The target was an Fe-S metabolism associated domain-containing protein from Spirochaetaceae.

Target sequence: MDTNMTKDLAAMHGYFDEITEELLMLREIDNLEMYRLLTDLGKELKELSPEECTEENYVYGCISNVYIVDEYDQGRIFYRGNSDAHVVRGYLAILLNALSGLTPEDVITGTKEAVEAFARKTDLKASLTPNRANAFGNIYKLMVEKAARRLAGGGGNPGSV

The site was a largely helical surface rich in acidic side chains. The binder was a nanobody of 122 residues, numbered here sequentially rather than by an antibody scheme.

Starting nanobody: QVQLQESGGGSVQAGGSLTLSCAASGYISNFSLMGWFRQAPGKENEGVAAIRIRNDRTTYADSVKGRFTISRDNAKDTVYLRMNSLKPEDTAIYYCASVRRHEDTGRRYAYWGQGTQVTVSS

Backbone model:
């Protein structure tokens, strides 16, 4: 995640499909190993600077502290984020990896069905407390809002709010 | 585009041992996960064991822990299931499965073999 890589929607689908198959196969053997895959993914998240932990980057509606930042580079949006909750870090890592490198338009118009299918196929509601399930949806919501700001900003004006 | 072929099944008395092999038609280093599933007559498919290729972390179903061992040989692009202390309830068709790491869109990421029969007589 130190290198920004562009991506199209088909590559996003491939990422979701691989992770889904891994999680489902592990769950069918030992449900605990599914959670270990999630925590391993979350260990790859980098700390955010204090300057990045702002109100506009905060994910509301969950108990866990979750922050998401975005960068806009040559028409593509790239996400970073972190959380103080181990399982939430795993789901955050999946969403950051899946959506980073897309155009803002693709995030807004082309990701919802894939994200919802991932959540349904992996049975996130049954696997999480209600508070952690809300975190997944609210993370995605903030990522879409950040993409919408970039699209409305007309090519990445850093001063746009 | 990836084929998985199981071998090593057969009939054995309770308490016996068998080793199953799963040969891949490509490099297993291109997979994220490989594992074994089984289906007994009239029962649902169940997971038996898996190995995460990146770090060799192994996982076993409770019903086989301490009796079965999953391993791999990258030089032969093969995954093994060594089954010891076999019981009649281990009788099933055993399937090898894998998850390919994502590189292309629209491609299938889960691959399954044709299965090999294991029969354990009491």
């Amino acid at each position: 995640m130190d290198t920004n890589m562009t991506k199209d929607l088909a590559a996003m689908h491939g990422y979701f499909d691989e992770i889904t198959e891994e999680l489902l196969m592990l769950r069918e053997i030992d449900n605990l190993e599914m959670y270990r895959l999630l925590t391993d993914l979350g260990k790859e998240l980098k700390e955010l600077s204090p300057e990045e932990c702002t109100e506009e980057n905060y994910v509301y509606g969950c108990i866990s502290n979750v922050y998401i930042v975005d960068e806009y580079d040559q028409g593509r949006i790239f996400y970073r984020g972190n959380s103080d909750a181990h399982v939430v870090r795993g789901y955050l890592a999946i969403l950051l990896n899946a959506l980073s490198g897309l155009t803002p338009e693709d995030v807004i118009t082309g990701t919802k069905e894939a994200v919802e299918a991932f959540a349904r196929k992996t049975d996130l509601k049954a696997s999480l407390t209600p508070n952690r399930a809300n975190a997944f949806g609210n993370i995605y919501k903030l990522m879409v809002e950040k993409a919408a700001r970039r699209l409305a900003g007309g090519g990445g004006n850093p001063g746009s709010v | 585009q990836v084929q998985l072929q199981e071998s090593g099944g057969g009939s054995v008395q309770a308490g016996g041992s068998l080793t199953l092999s799963c040969a891949a038609s490509g490099y297993i280093s291109n997979f994220s996960l490989m594992g074994w599933f089984r289906q007994a007559p009239g029962k649902e498919n169940e997971g038996v064991a898996a190995i995460r290729i990146r770090n060799d972390r192994t996982t076993y179903a409770d019903s086989v822990k301490g009796r079965f061992t999953i391993s791999r040989d990258n030089a032969k692009d093969t995954v093994y299931l060594r089954m010891n202390s076999l019981k009649p309830e281990d009788t099933a068709i055993y399937y090898c499965a894998s998850v390919r790491r994502h590189e292309d869109t629209g491609r299938r990421y889960a691959y399954w073999g044709q299965g090999t029969q294991v029969t354990v007589s009491s």

All structures and binding effects described here were computed, and none was measured.

At the outset, binder Leu33, Phe37, Ala97, Val99 and Trp112 gathered around target Met25. The binder's CDR3 loop reached toward target Gly14 and Glu18, while CDR2 faced target Glu33 and Asp40. Each round was compared with the reference, the best design up to that point.

The first round put lysine in place of binder Ser32, and the nanobody was predicted to bind less tightly. This CDR1 serine had hydrogen-bonded to target Glu22. Lysine formed salt bridges with target Glu18 and Glu22, but binder His102 stopped packing against Glu18. The longer side chain may have gained its charge pairs at a neighbour's expense.

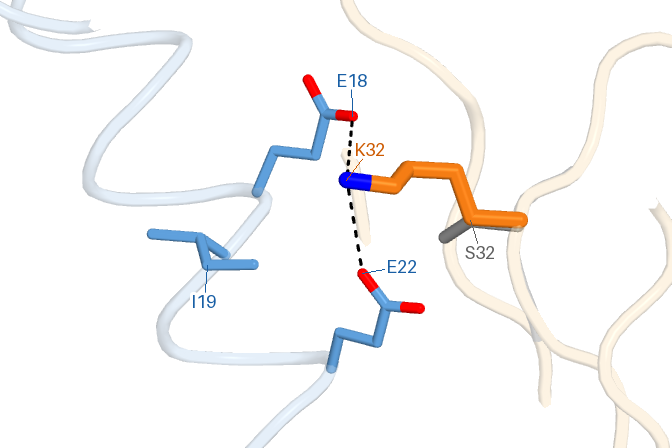
Lysine in place of binder Ser32 near target Glu18 and Glu22, with the old side chain gray, the new one orange and target residues blue. In every panel, a dashed line is a polar contact in that particular model; the discussion ignores those that don't recur across predictions.

The next round paired proline in place of binder Ala50 with tyrosine in place of Ala110, and the predicted result was far worse than the reference. Ala50, in CDR2, had only grazed target Leu26 and Ile29, while Ala110, in CDR3, had rested against target Glu21. No reliable binding pose emerged. Proline could have strained the backbone or tyrosine crowded the interface, but their effects could not be separated.

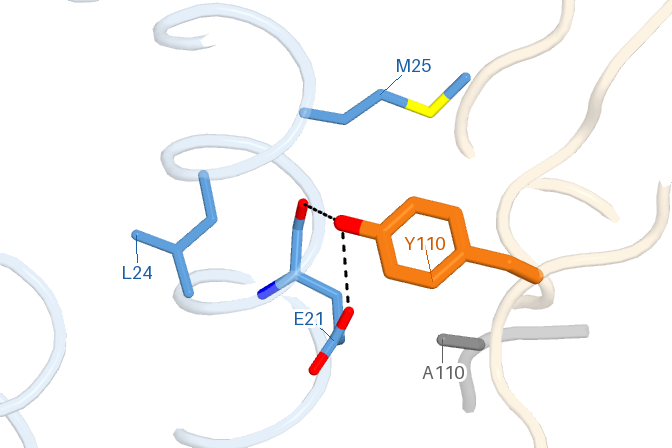
Tyrosine in place of binder Ala110, with target Glu21, Leu24 and Met25.

With lysine in place of binder Tyr109, computed binding was stronger than for the reference. The CDR3 tyrosine had packed against target Gly14 and Asp17. Lysine kept both and also reached target Glu18, while binder Arg57 gained a salt bridge to target Glu33. The lysine formed no salt bridge itself, so shedding the bulky ring may have mattered more than adding charge. This design became the reference.

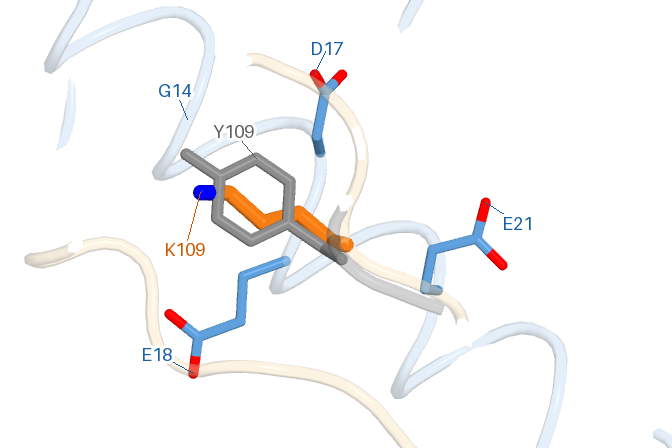
Lysine in place of binder Tyr109, with target Gly14, Asp17, Glu18 and Glu21.

With proline in place of binder Glu103, the nanobody was expected to bind far less tightly. The glutamate had made no lasting contact with the target, yet the variant could not be placed with confidence. Proline restricts the backbone, and it may have distorted CDR3 right beside binder His102, which hydrogen-bonded to target Glu18.

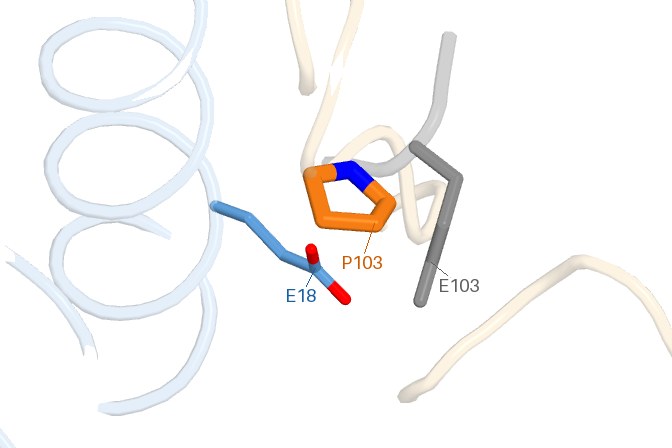
Proline in place of binder Glu103, with target Glu18.

Glycine in place of binder Ser98 came out far worse in the prediction. The serine, at the base of CDR3, had merely brushed target Met25, and that contact hardly explained why the pose became uncertain. Glycine may have loosened the backbone between binder Ala97 and Val99, both of which packed on the methionine.

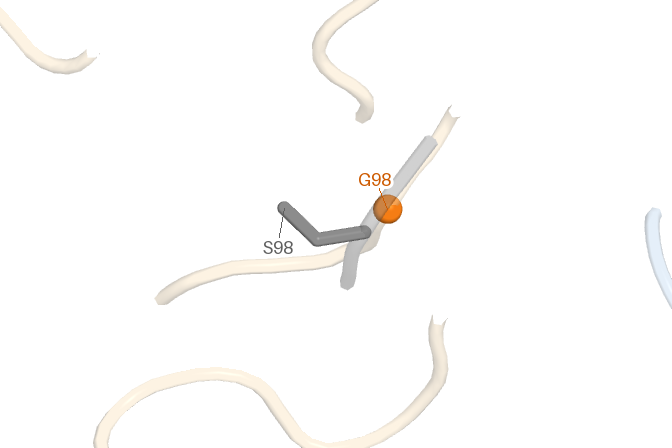
Glycine in place of binder Ser98, with no target residue near enough to be drawn.

With glutamate in place of binder Leu33, modelled binding was much weaker than for the reference. This CDR1 leucine had lain against target Glu22, Met25 and Leu26, and no dependable pose was found without it. A carboxylate would plausibly be a poor fit here, stripped of water by the nonpolar residues and repelled by Glu22.

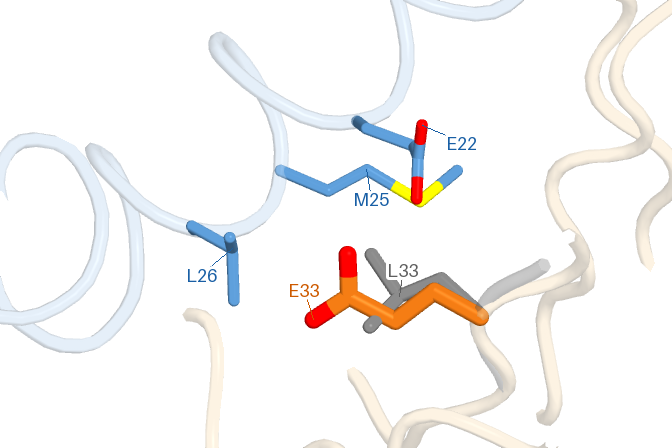
Glutamate in place of binder Leu33, laid onto the earlier design's pose beside target Glu22, Met25 and Leu26.

With tyrosine in place of binder Ser98 and phenylalanine in place of His102, the nanobody was predicted to bind far less tightly. Tyrosine lost the serine's slight touch on target Met25. Phenylalanine packed on target Met1 and Gly14 and kept the backbone hydrogen bond to Glu18, but lacked the histidine's side-chain bond to Glu18 and its packing on Tyr15 and Glu18.

Elsewhere, binder Ser32 lost its bond to target Glu18, binder Arg57 its salt bridge to target Glu33, and binder Ala97 its contact with target Met25. A salt bridge gained between binder Arg54 and target Glu44 evidently did not compensate. Either mutation could have started the rearrangement.

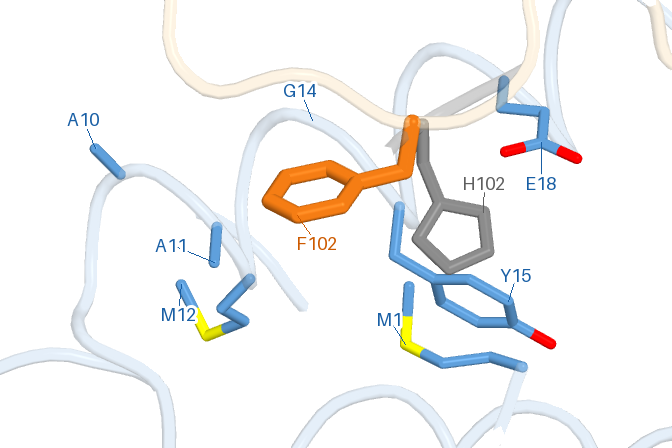
Phenylalanine in place of binder His102, with target residues including Met1, Gly14, Tyr15 and Glu18.

Methionine in place of binder Leu33, together with asparagine in place of Val99, gave a far worse prediction than the reference. The valine had sat among target Glu18, Glu21, Glu22 and Met25, sharing the last two with the leucine. The model settled on no convincing pose. Trading both branched, nonpolar side chains for a flexible one and a polar one may have undone the fit around Met25, though neither could be blamed individually.

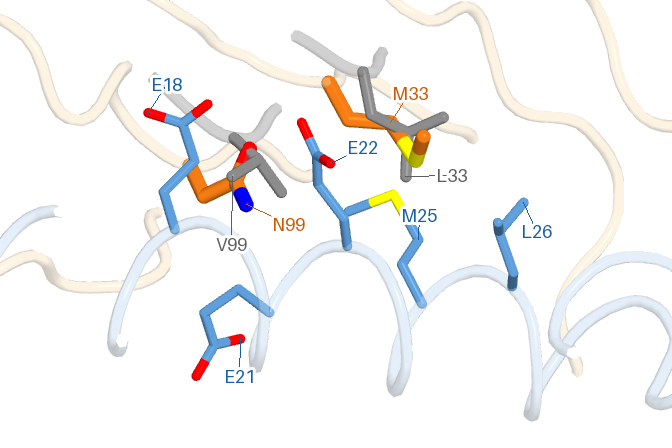
Methionine in place of binder Leu33 and asparagine in place of Val99, with target Glu18, Glu21, Glu22, Met25 and Leu26.

With tyrosine in place of binder Arg101, predicted binding was far weaker than for the reference. This CDR3 arginine had made only marginal contact with target Glu18, which did not account for the variant's lack of a trustworthy pose. Its positive charge may have attracted the acidic surface from a distance, or its side chain may have supported the loop.

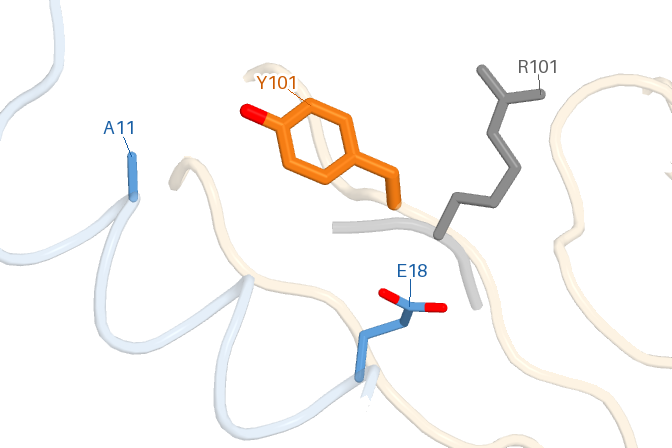
Tyrosine in place of binder Arg101, with target Ala11 and Glu18.

With leucine in place of binder Ala50, the nanobody appeared in the model to bind less tightly. Alanine had lightly touched target Leu26 and Ile29. Leucine only skimmed target Leu26 and Glu33, and the binder adopted a different pose. The original arrangement probably had little room for a larger side chain.

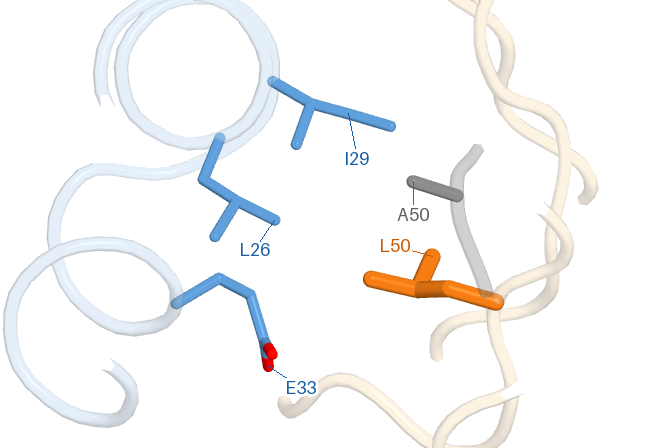
Leucine in place of binder Ala50, with target Leu26, Ile29 and Glu33.

Another round combined aspartate in place of binder Ser32 with leucine in place of Arg101, and the computed outcome was far worse. In the reference, the serine hydrogen-bonded to target Glu18 and Glu22, and the arginine lay just within reach of Glu18. The variant had no well-defined pose. Both mutations made the binder more negative opposite these glutamates, so unfavorable electrostatics was a plausible shared cause.

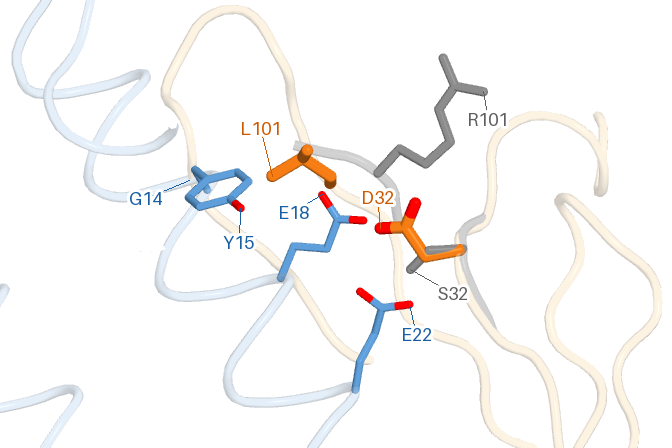
Aspartate in place of binder Ser32 and leucine in place of Arg101, laid onto the earlier design's pose near target Gly14, Tyr15, Glu18 and Glu22.

With lysine in place of binder Val99, binding was predicted to be much weaker than for the reference. Although target Glu18, Glu21 and Glu22 surrounded the valine, a positive charge there yielded no credible pose. The valine had also packed on target Met25, suggesting that this spot called for a compact, nonpolar shape despite the nearby acids.

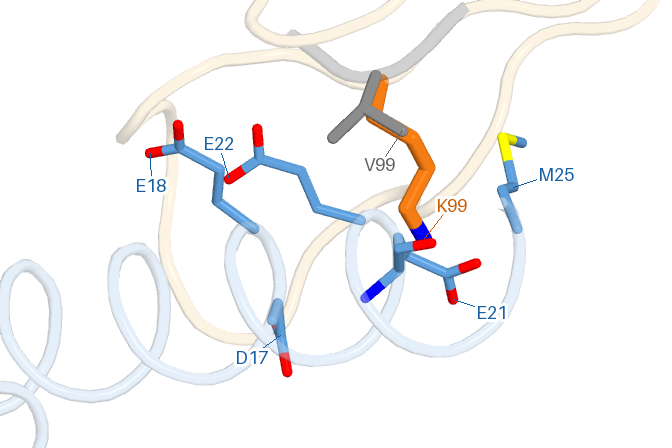
Lysine in place of binder Val99, laid onto the earlier design's pose among target Asp17, Glu18, Glu21, Glu22 and Met25.

With threonine in place of both binder Ser32 and Leu33, the nanobody was expected to bind less tightly. Thr32 packed on target Glu18 but made neither of the serine's hydrogen bonds. Thr33 hydrogen-bonded to target Glu22 and still packed on Glu22 and Met25, yet no longer reached Leu26. Binder Ala97 also came away from target Met25. Together, the two mutations seemed to weaken the polar and nonpolar fit alike.

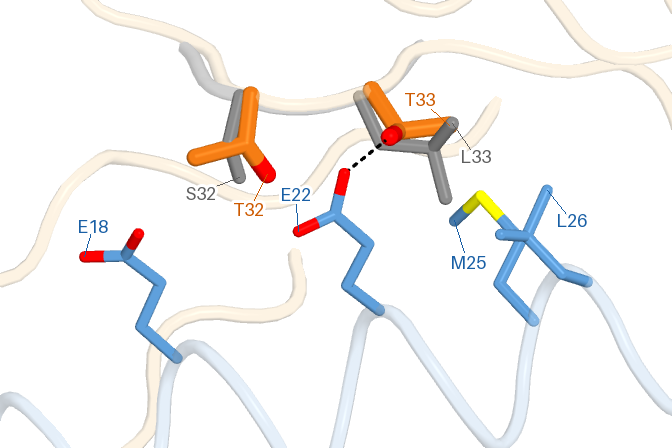
Threonine in place of binder Ser32 and Leu33, with target Glu18, Glu22, Met25 and Leu26.

Leucine in place of binder Arg107 was predicted to be about equivalent to the reference. Neither side chain at this CDR3 position engaged the target steadily, and binder His102 lost its packing on target Gly14 at no evident cost. This positive charge therefore seemed dispensable, but the mutation was not carried forward.

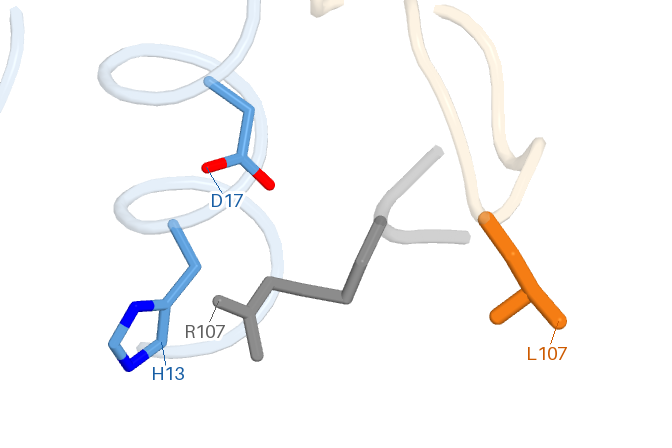
Leucine in place of binder Arg107, with target His13 and Asp17.

With tryptophan in place of binder Ala50, computed binding was far weaker than for the reference. Tryptophan packed against target Leu26 and Ile29, which alanine had scarcely reached, and hydrogen-bonded to target Glu33. These contacts, however, belonged to a different pose. As with leucine, extra bulk apparently displaced the binder, so richer contacts at one residue did not make a better interface.

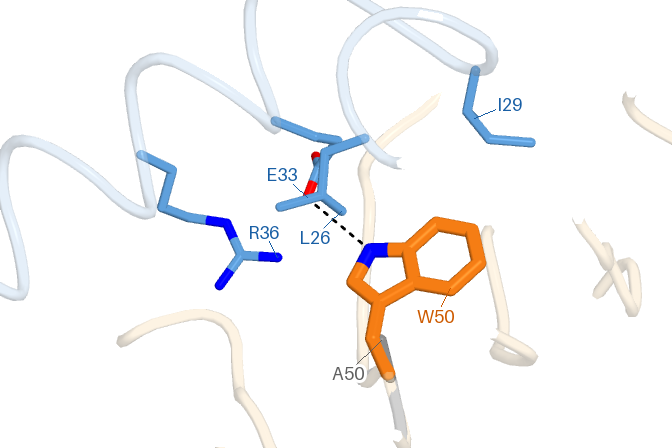
Tryptophan in place of binder Ala50, with the old binder laid onto the new pose near target Leu26, Ile29, Glu33 and Arg36.

With tyrosine in place of binder Arg57 and glutamate in place of Arg107, the nanobody was predicted to bind less tightly. Arg57, in CDR2, had formed a salt bridge with target Glu33 while lying near the like charge of target Arg36. Tyrosine hydrogen-bonded to both and packed on Arg36, relieving that repulsion but giving up the salt bridge. Position 107 still had no steady contact, and binder Asp62 came close to target Asp30. The lost bridge and the more negative binder could each have contributed.

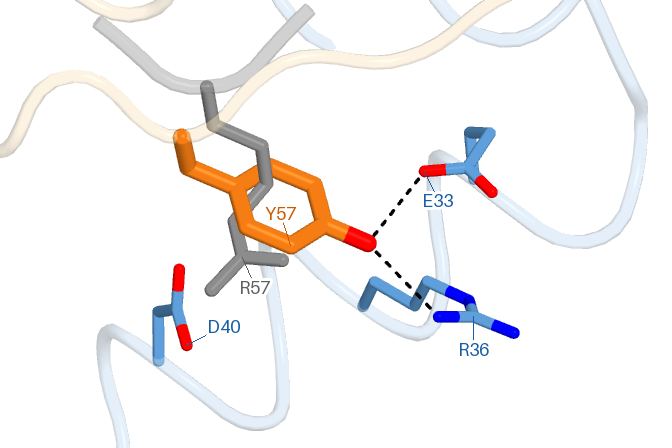
Tyrosine in place of binder Arg57, with target Glu33, Arg36 and Asp40.

Glycine in place of binder Thr105 gave a better prediction than the reference. This CDR3 threonine had packed on target Ala11 in the starting design, but had no persistent contact in the reference, and neither did glycine. The contacts did not explain the gain, although glycine may have let the loop turn more easily. The variant became the reference, now carrying Lys109 and Gly105.

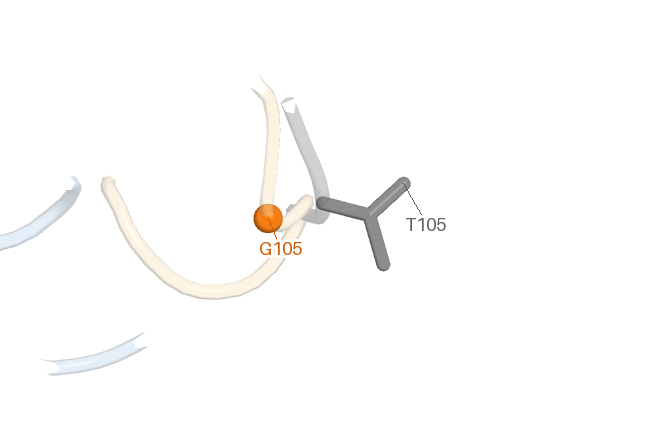
Glycine in place of binder Thr105, with no target residue close enough to be shown.

With arginine in place of binder Asp104 and alanine in place of Lys109, modelled binding was stronger than for the reference. Position 104 had no stable contact before or after. Where lysine had packed on target Gly14, Asp17 and Glu18, alanine packed on Asp17 and Glu21. Binder Arg54 gained a salt bridge to target Glu18, while binder Ser32 left target Glu22 and binder Arg57 lost a salt bridge to target Asp40.

Arginine may have improved long-range attraction, and alanine may have let the loop settle differently, but neither was tested alone. In this combination, at least, position 109 did not need a positive charge. Both mutations were kept.

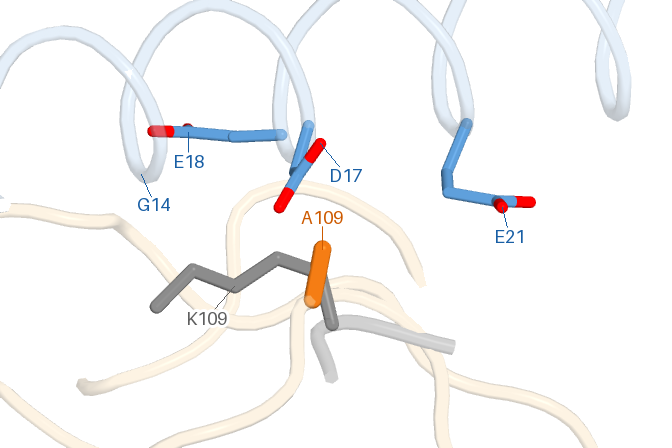
Alanine in place of binder Lys109, with target Gly14, Asp17, Glu18 and Glu21.

That design was the best overall, with arginine in place of Asp104, glycine in place of Thr105 and alanine in place of Tyr109. Its interface was modelled with confidence, and it was predicted to bind far better than the starting nanobody.

Final nanobody: QVQLQESGGGSVQAGGSLTLSCAASGYISNFSLMGWFRQAPGKENEGVAAIRIRNDRTTYADSVKGRFTISRDNAKDTVYLRMNSLKPEDTAIYYCASVRRHERGGRRAAYWGQGTQVTVSS

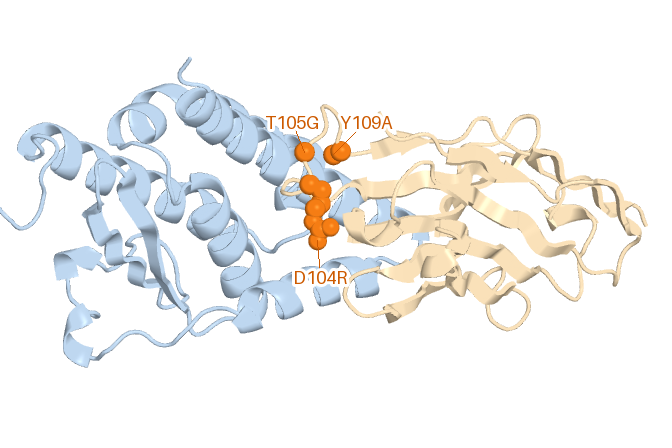
The whole final complex, with the target pale blue, the binder pale orange and the side chains that differ from the start as orange spheres.

Taken together, the predictions favored a close nonpolar fit around target Met25, Leu26 and Ile29. Binder Leu33 and Val99 supplied branched hydrophobic side chains, supported by Phe37, Ala97 and Trp112. Every variant with a polar or charged residue at binder position 33 or 99 fared worse, and position 50 did best as a small alanine.

Around that core, the predictions favored well-placed partners for the target's acids. Binder Ser32 and His102 hydrogen-bonded to target Glu18, and binder Arg54, Arg57 and Arg52 formed salt bridges with target Glu18, Glu33 and Asp40, respectively. Small alanines at binder positions 109 and 110 lay against target Glu21. Binder Ser98 and Arg101 seemed worth keeping despite their slight contacts, whereas CDR3 positions 104, 105 and 109 offered room for improvement.

The changes the predictions disfavored were bulk at binder position 50, glycine at 98, proline at 103 and acidic side chains facing the target's glutamates. Lysine at binder position 32 or 99 also fared worse, so even on this acidic surface a positive charge appeared useful only where its side chain fitted.